Designing a minibinder against heat shock protein 70

Heat shock protein 70 is a molecular chaperone, and the target here was a portion of the protein from a bilaterian animal. The site was a largely helical surface, with hydrophobic and aromatic side chains bordered by charged ones. Every structure and outcome described here was computed, and none was measured.

Target sequence: MVNDAEKYRADDKKQRDRIAAKNGLESYAFNMKQTSEDEQLKSKLSNEDRQKIESKCGEVLRWLASNQTAEKDEFEHMQKELEQVCNLIITRLYQGAGAGGAGGMPSGGSGGPRGGAGQSGQGPTIEEVD

Starting binder, 89 residues: SEKKKIIKQLKKLRKQIKKEAKKYGPKAMEVVDAIEELIDAVADDDPDAVEKIISKLLKALDAIDPDELSKARLALQKLLLYLVVLFDN

The binder faced the site with its third and fourth helices and their adjoining loops, covering target residues that included Y28, M32, I90 and Y94. Each step made one or two swaps in the current lead, which at first was the starting design.

Step 1 swapped L to K at binder position 74, in the fourth helix, and the variant was predicted to bind far worse. The leucine had rested against target Y28, N31 and M32. Lysine kept only Y28 of these and hydrogen bonded to the backbone of target G24 as the binder shifted. The new bond probably could not repay the cost of placing a charge on a partly hydrophobic patch.

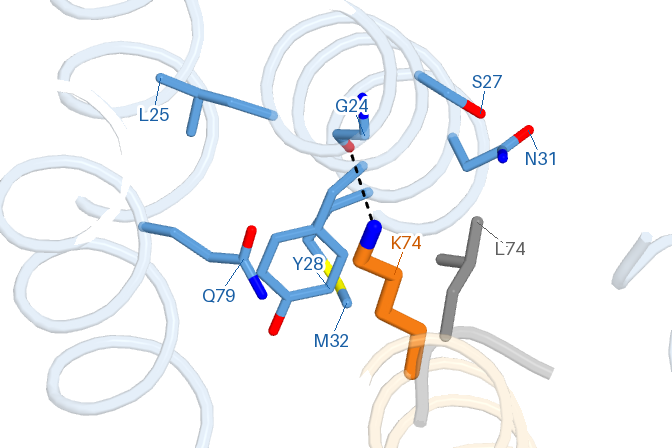
L (gray) to K (orange) at binder position 74, with target residues including G24, Y28, N31 and M32 in blue. Only one of the repeated predictions is pictured each time, with dashes for its possible hydrogen bonds; the discussion ignores those that don't recur across predictions.

Step 2, K to P at position 5 in the binder's first helix, left predicted binding about the same. Neither residue had a lasting contact with the target, which may explain why a helix breaker was tolerated. The pose moved and the backbone hydrogen bond between binder F87 and target K44 disappeared, so that bond seemed dispensable. The swap was not kept.

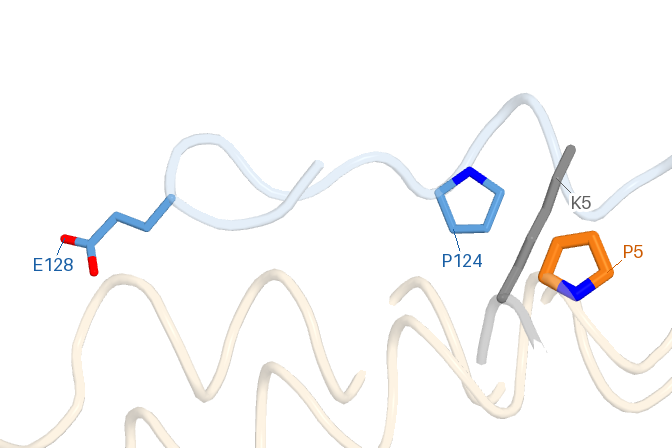
K to P at binder position 5, with target P124 and E128.

With Y to K at position 82 in step 3, the design was expected to be a much weaker binder. This fourth-helix tyrosine had lain against target T35, D38 and L41 and hydrogen bonded to D38. Lysine might in principle have paired with that aspartate, but it found no steady partner, suggesting that opposite charge was no substitute for a well-seated ring.

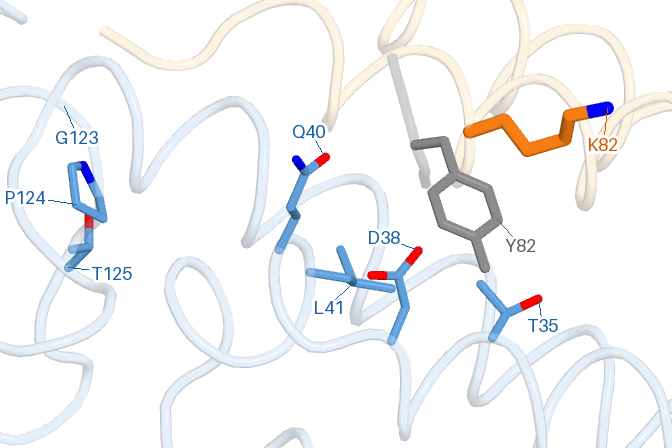
Y to K at binder position 82, with target T35, D38, Q40 and L41.

Step 4 combined L to K at position 58 with L to V at position 83, and predicted binding was far worse. Binder L58, in the third helix, had touched target N87 and I90, while binder L83, in the fourth, had touched target Y94. The variant could not be placed reliably on the target. A charge beside target I90 or a shorter reach toward Y94 could each have been responsible.

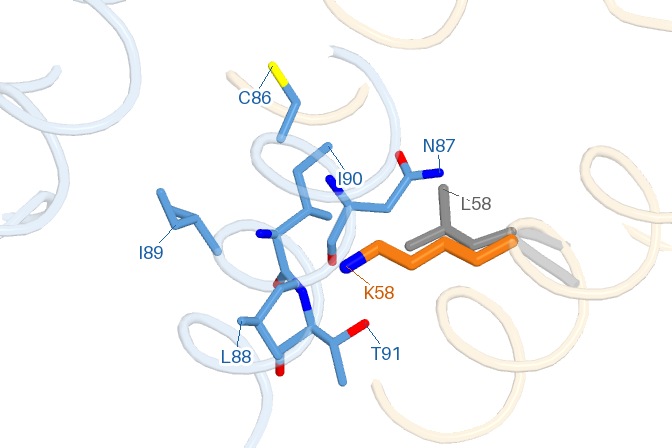
L to K at binder position 58, with the variant laid onto the earlier pose beside target N87 and I90.

In step 5, K to Y at position 5 and V to A at position 85 gave a design predicted to bind worse. Position 5 still had no steady contact. In the fourth helix, the valine had only grazed target Q40, L41 and K44; alanine settled against K44, while binder V84 lost its contact there. Neither swap was tested alone, so the cause stayed uncertain.

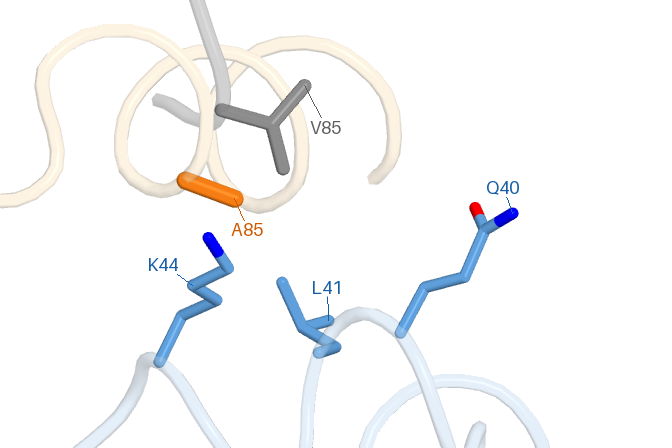
V to A at binder position 85, with target Q40, L41 and K44.

Step 6 changed V to M at position 84, and a weaker binder was expected. Methionine kept the valine's contacts with target K44, L93 and Y94, including the backbone hydrogen bond to Y94. A helical turn away, however, binder L81 traded target M32 for L41. The longer side chain may have disturbed the seating of the fourth helix.

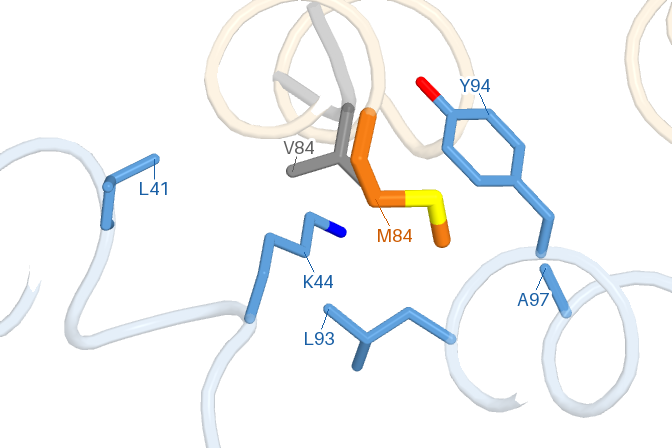
V to M at binder position 84, with target K44, L93 and Y94.

Step 7 paired Q to F at position 77 with Y to T at position 82, and the pair was predicted to bind worse. The fourth-helix glutamine had hydrogen bonded to target Y28 and N87, whereas phenylalanine spread over target Y28, M32, E83, N87 and I90. Threonine kept none of the tyrosine's contacts. That loss was a plausible cause, though the phenylalanine's own effect could not be separated.

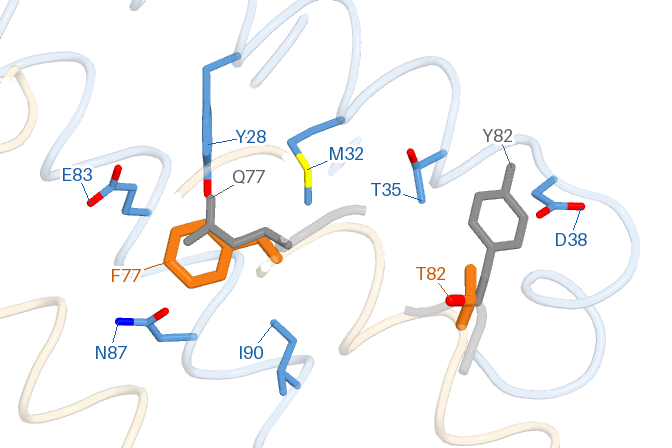
Q to F at binder position 77 and Y to T at 82, with target Y28, M32, D38 and N87.

Y to W at position 82, in step 8, was expected to make a far weaker binder. Tryptophan touched target D38 and Q40 in a shifted pose, without the tyrosine's hydrogen bond to D38 or its packing against T35 and L41. An aromatic ring was apparently not enough, and the tyrosine's shape and hydroxyl probably mattered.

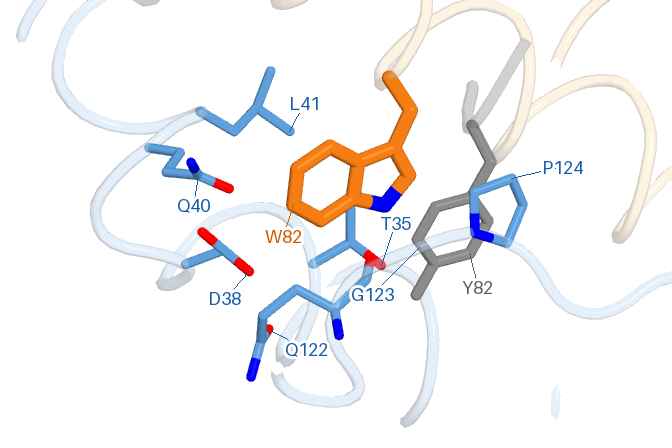
Y to W at binder position 82, with target T35, D38, Q40 and L41.

Step 9 joined L to I at position 81 with Y to W at position 82, and the design was predicted to bind much worse. Isoleucine held the leucine's contacts with target M32 and I90 and added T35 and L41, but tryptophan merely brushed target Q40. The wider packing next door seemingly could not replace the tyrosine.

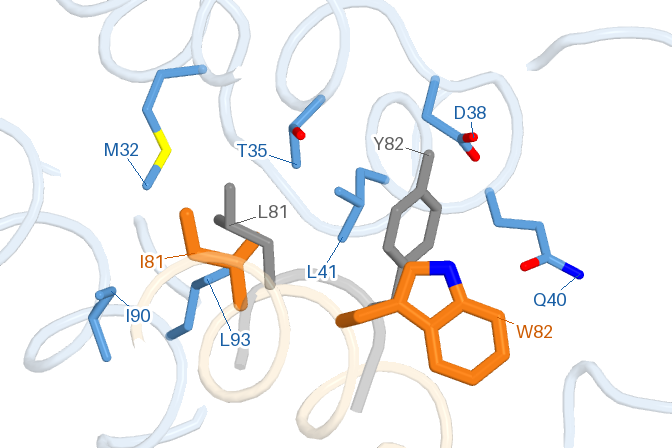
L to I at binder position 81 and Y to W at 82, with target M32, T35, Q40 and L41.

Step 10 swapped L to F at both positions 74 and 80, giving what was expected to be a weaker binder. Binder F74 kept target Y28, N31 and M32, and binder F80 kept the backbone hydrogen bond to target Y94 while reaching I90. The pose moved, though, and binder L81 left target M32. One or both rings may have been too bulky for this helix face.

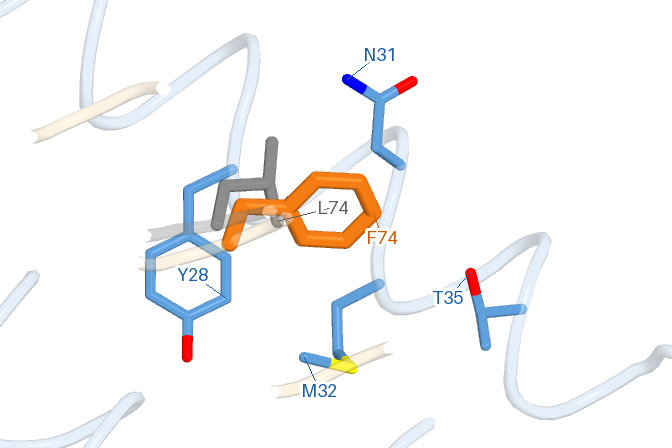
L to F at binder position 74, with the old binder laid onto the new pose beside target Y28, N31 and M32.

In step 11, L to R at position 74 came with Y to N at position 82, and the prediction was for far worse binding. No dependable pose emerged, so the new contacts were unknown. The result fitted the earlier costs of putting a charge near target Y28 and M32 and of removing the tyrosine beside target D38.

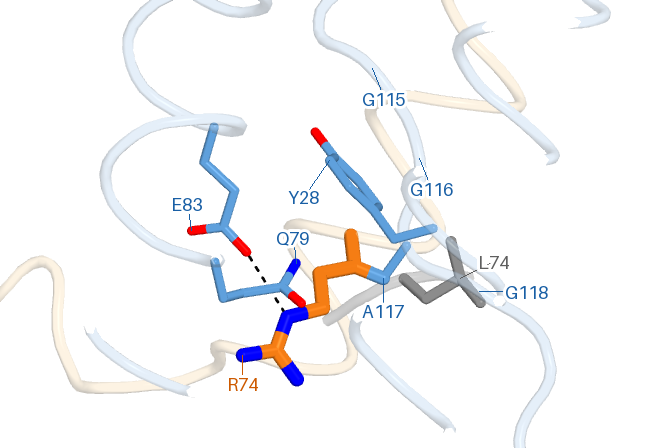
L to R at binder position 74, with target Y28, Q79 and E83.

Step 12, E to I at position 51 in the third helix, was predicted to bind far worse. Glutamate had lain against target Y94 and Q95, and isoleucine kept only Y94. Farther away, binder D62 lost its salt bridge to target K80. These modest changes did not clearly account for so large a drop.

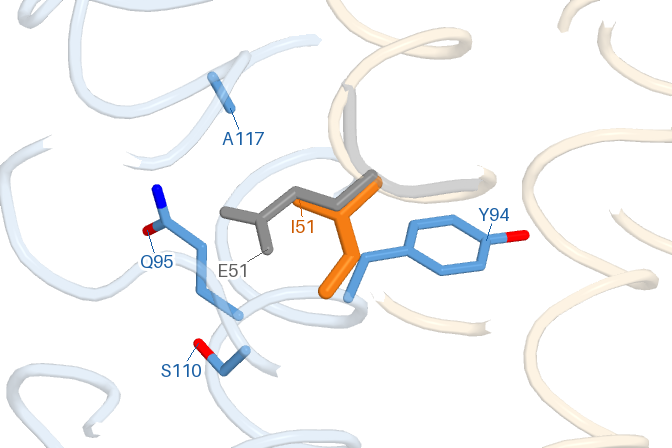
E to I at binder position 51, with the old binder laid onto the new pose beside target Y94 and Q95.

Step 13 swapped Q to A at position 77, and the design was expected to be a stronger binder. It became the current lead. Alanine gave up the hydrogen bonds to target Y28 and N87 but nestled against Y28 and M32. Binder L80 gained target I90, while binder D62 lost its links to target K80. Burying a polar amide means stripping away its water, so a small nonpolar group may have suited this spot better.

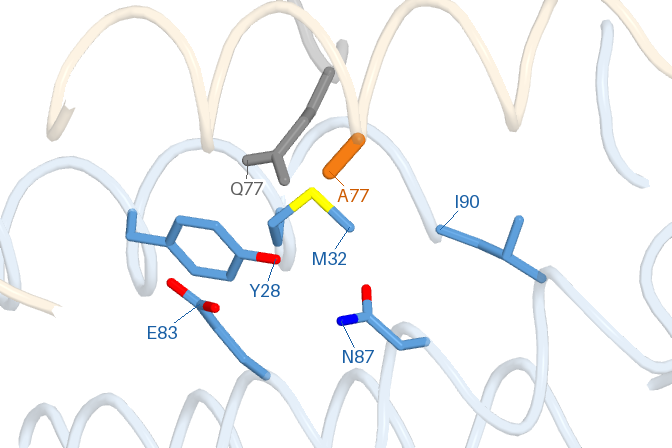
Q to A at binder position 77, with target Y28, M32, N87 and I90.

In step 14, P to I at position 66 and D to P at position 88 gave a design predicted to bind better, and both loop swaps joined A77 in the current lead. The pose shifted, yet isoleucine touched target E76, Q79 and K80 just as proline had, and binder position 88 still only skimmed target K44. The contacts did not explain the gain, and neither swap could be credited alone.

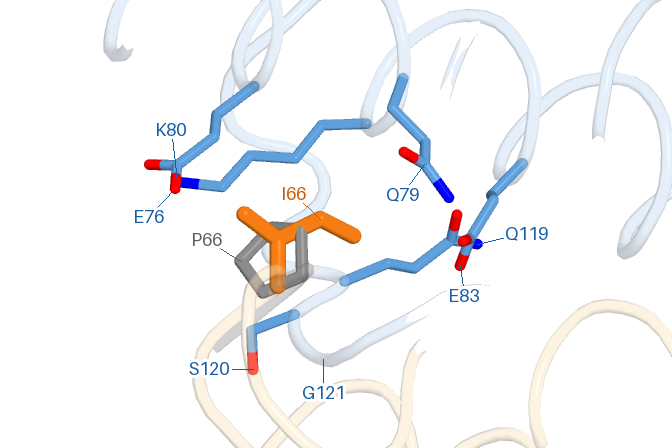
P to I at binder position 66, with the old binder laid onto the new pose beside target E76, Q79 and K80.

Step 15 made E to K at position 51, and this variant was predicted to bind worse than the current lead. Lysine still met target Y94 and Q95, but the binder moved, and its V84 and F87 no longer packed against target Y94. Together with step 12, this suggested a preference for glutamate, although no salt bridge from it offered a reason.

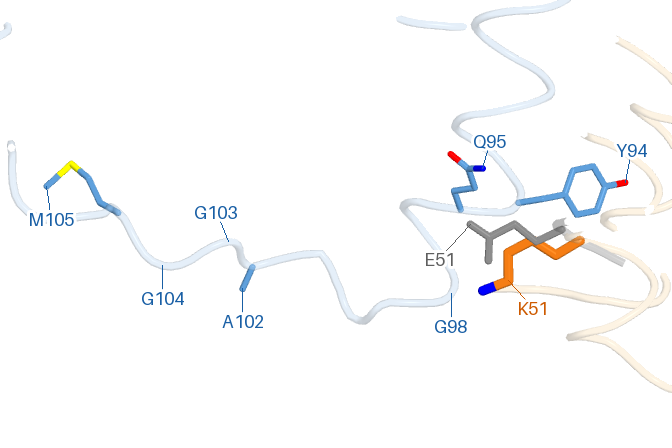
E to K at binder position 51, with target Y94, Q95 and G98.

After E to M at position 68 in step 16, predicted binding was essentially unchanged, and the current lead stood. The pose shifted, but this binder loop position had no steady target contact before or after, so the added hydrophobic surface presumably had nothing to cover.

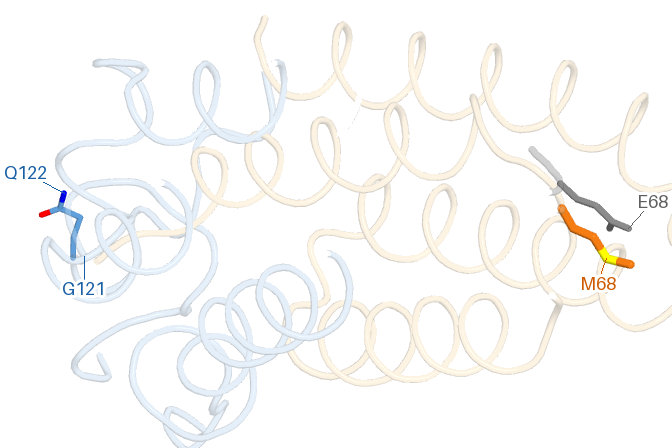
E to M at binder position 68, with target G121 and Q122.

Step 17, E to R at position 20, was expected to bind about as well as the current lead and was not kept. Neither side chain engaged the target steadily from the first helix. In the shifted pose, binder N89 touched target K44 and hydrogen bonded to the backbone of target S43, with no evident benefit.

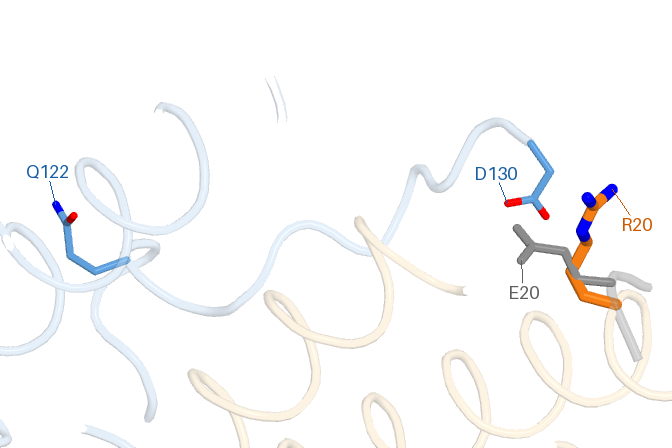
E to R at binder position 20, with target Q122 and D130.

Step 18 combined K to E at position 59 with S to R at position 70, and predicted binding stayed level, so neither was carried forward. Position 59, in the third helix, remained out of contact. In the fourth, arginine reached target A21 and formed a salt bridge with target E76, where serine had no steady partner. Competition from water may have left that bridge worth little.

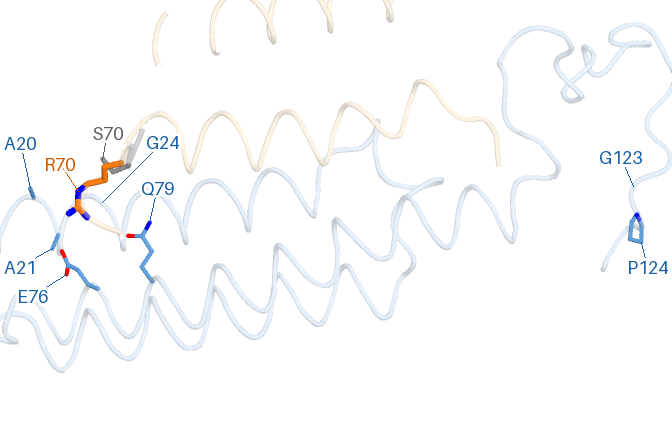
S to R at binder position 70, with target A21, E76 and Q79.

L to I at position 74, in step 19, was predicted to bind about equally well, leaving the current lead in place. Isoleucine kept target Y28 and N31 and exchanged M32 for S27. As the pose moved, binder P47, D48 and K78 met target A97, G98 and N31, respectively. A nonpolar side chain of the same size apparently served as well as leucine.

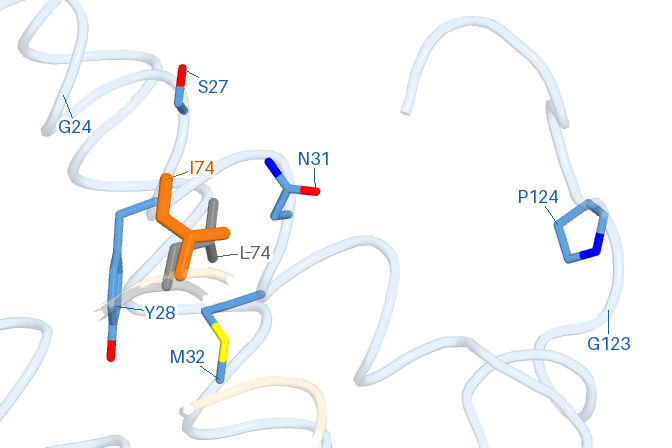
L to I at binder position 74, with target S27, Y28, N31 and M32.

The best design overall came from step 14 and carried P to I at position 66, Q to A at position 77 and D to P at position 88. It was predicted to bind far better than the start, with a confidently modelled interface.

Final binder: SEKKKIIKQLKKLRKQIKKEAKKYGPKAMEVVDAIEELIDAVADDDPDAVEKIISKLLKALDAIDIDELSKARLALAKLLLYLVVLFPN

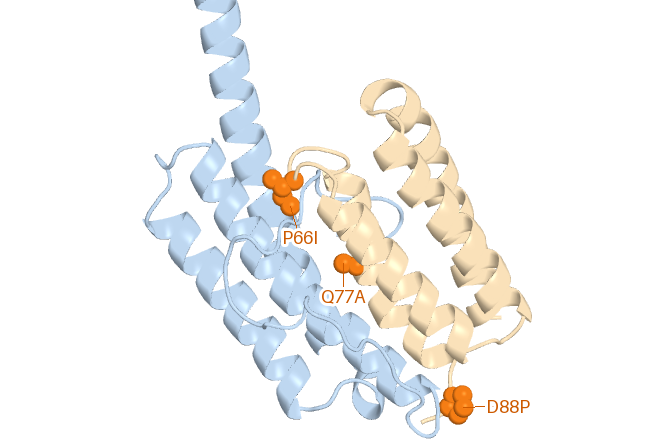
The whole final complex, with the target pale blue, the binder pale orange and the side chains that differ from the start as orange spheres.

Against this target, the predictions favored a mostly nonpolar face built from two binder helices. Binder L74 and A77 covered target Y28 and M32, and binder L58, L80 and L81 covered target I90. Binder V50, E51, I54, L83, V84 and F87 surrounded target Y94. Salt bridges tied binder D67 and R73 to target K72 and E83, though neither was tested by a swap. The favored binder side chains were leucine or isoleucine at 74, a small alanine at 77, valine at 84, glutamate at 51, and tyrosine at 82, where it could both pack and hydrogen bond to target D38. Isoleucine at 66 and proline at 88 were favored as a pair.

The predictions argued against positive charge at binder position 74, replacing Y82 or E51, and lengthening V84 to methionine. Lysine at 58 and phenylalanines at 74 and 80 also looked risky, although they were tried only in double swaps. Swaps away from the interface brought no predicted gain by themselves, and added contacts or salt bridges were no guarantee of one.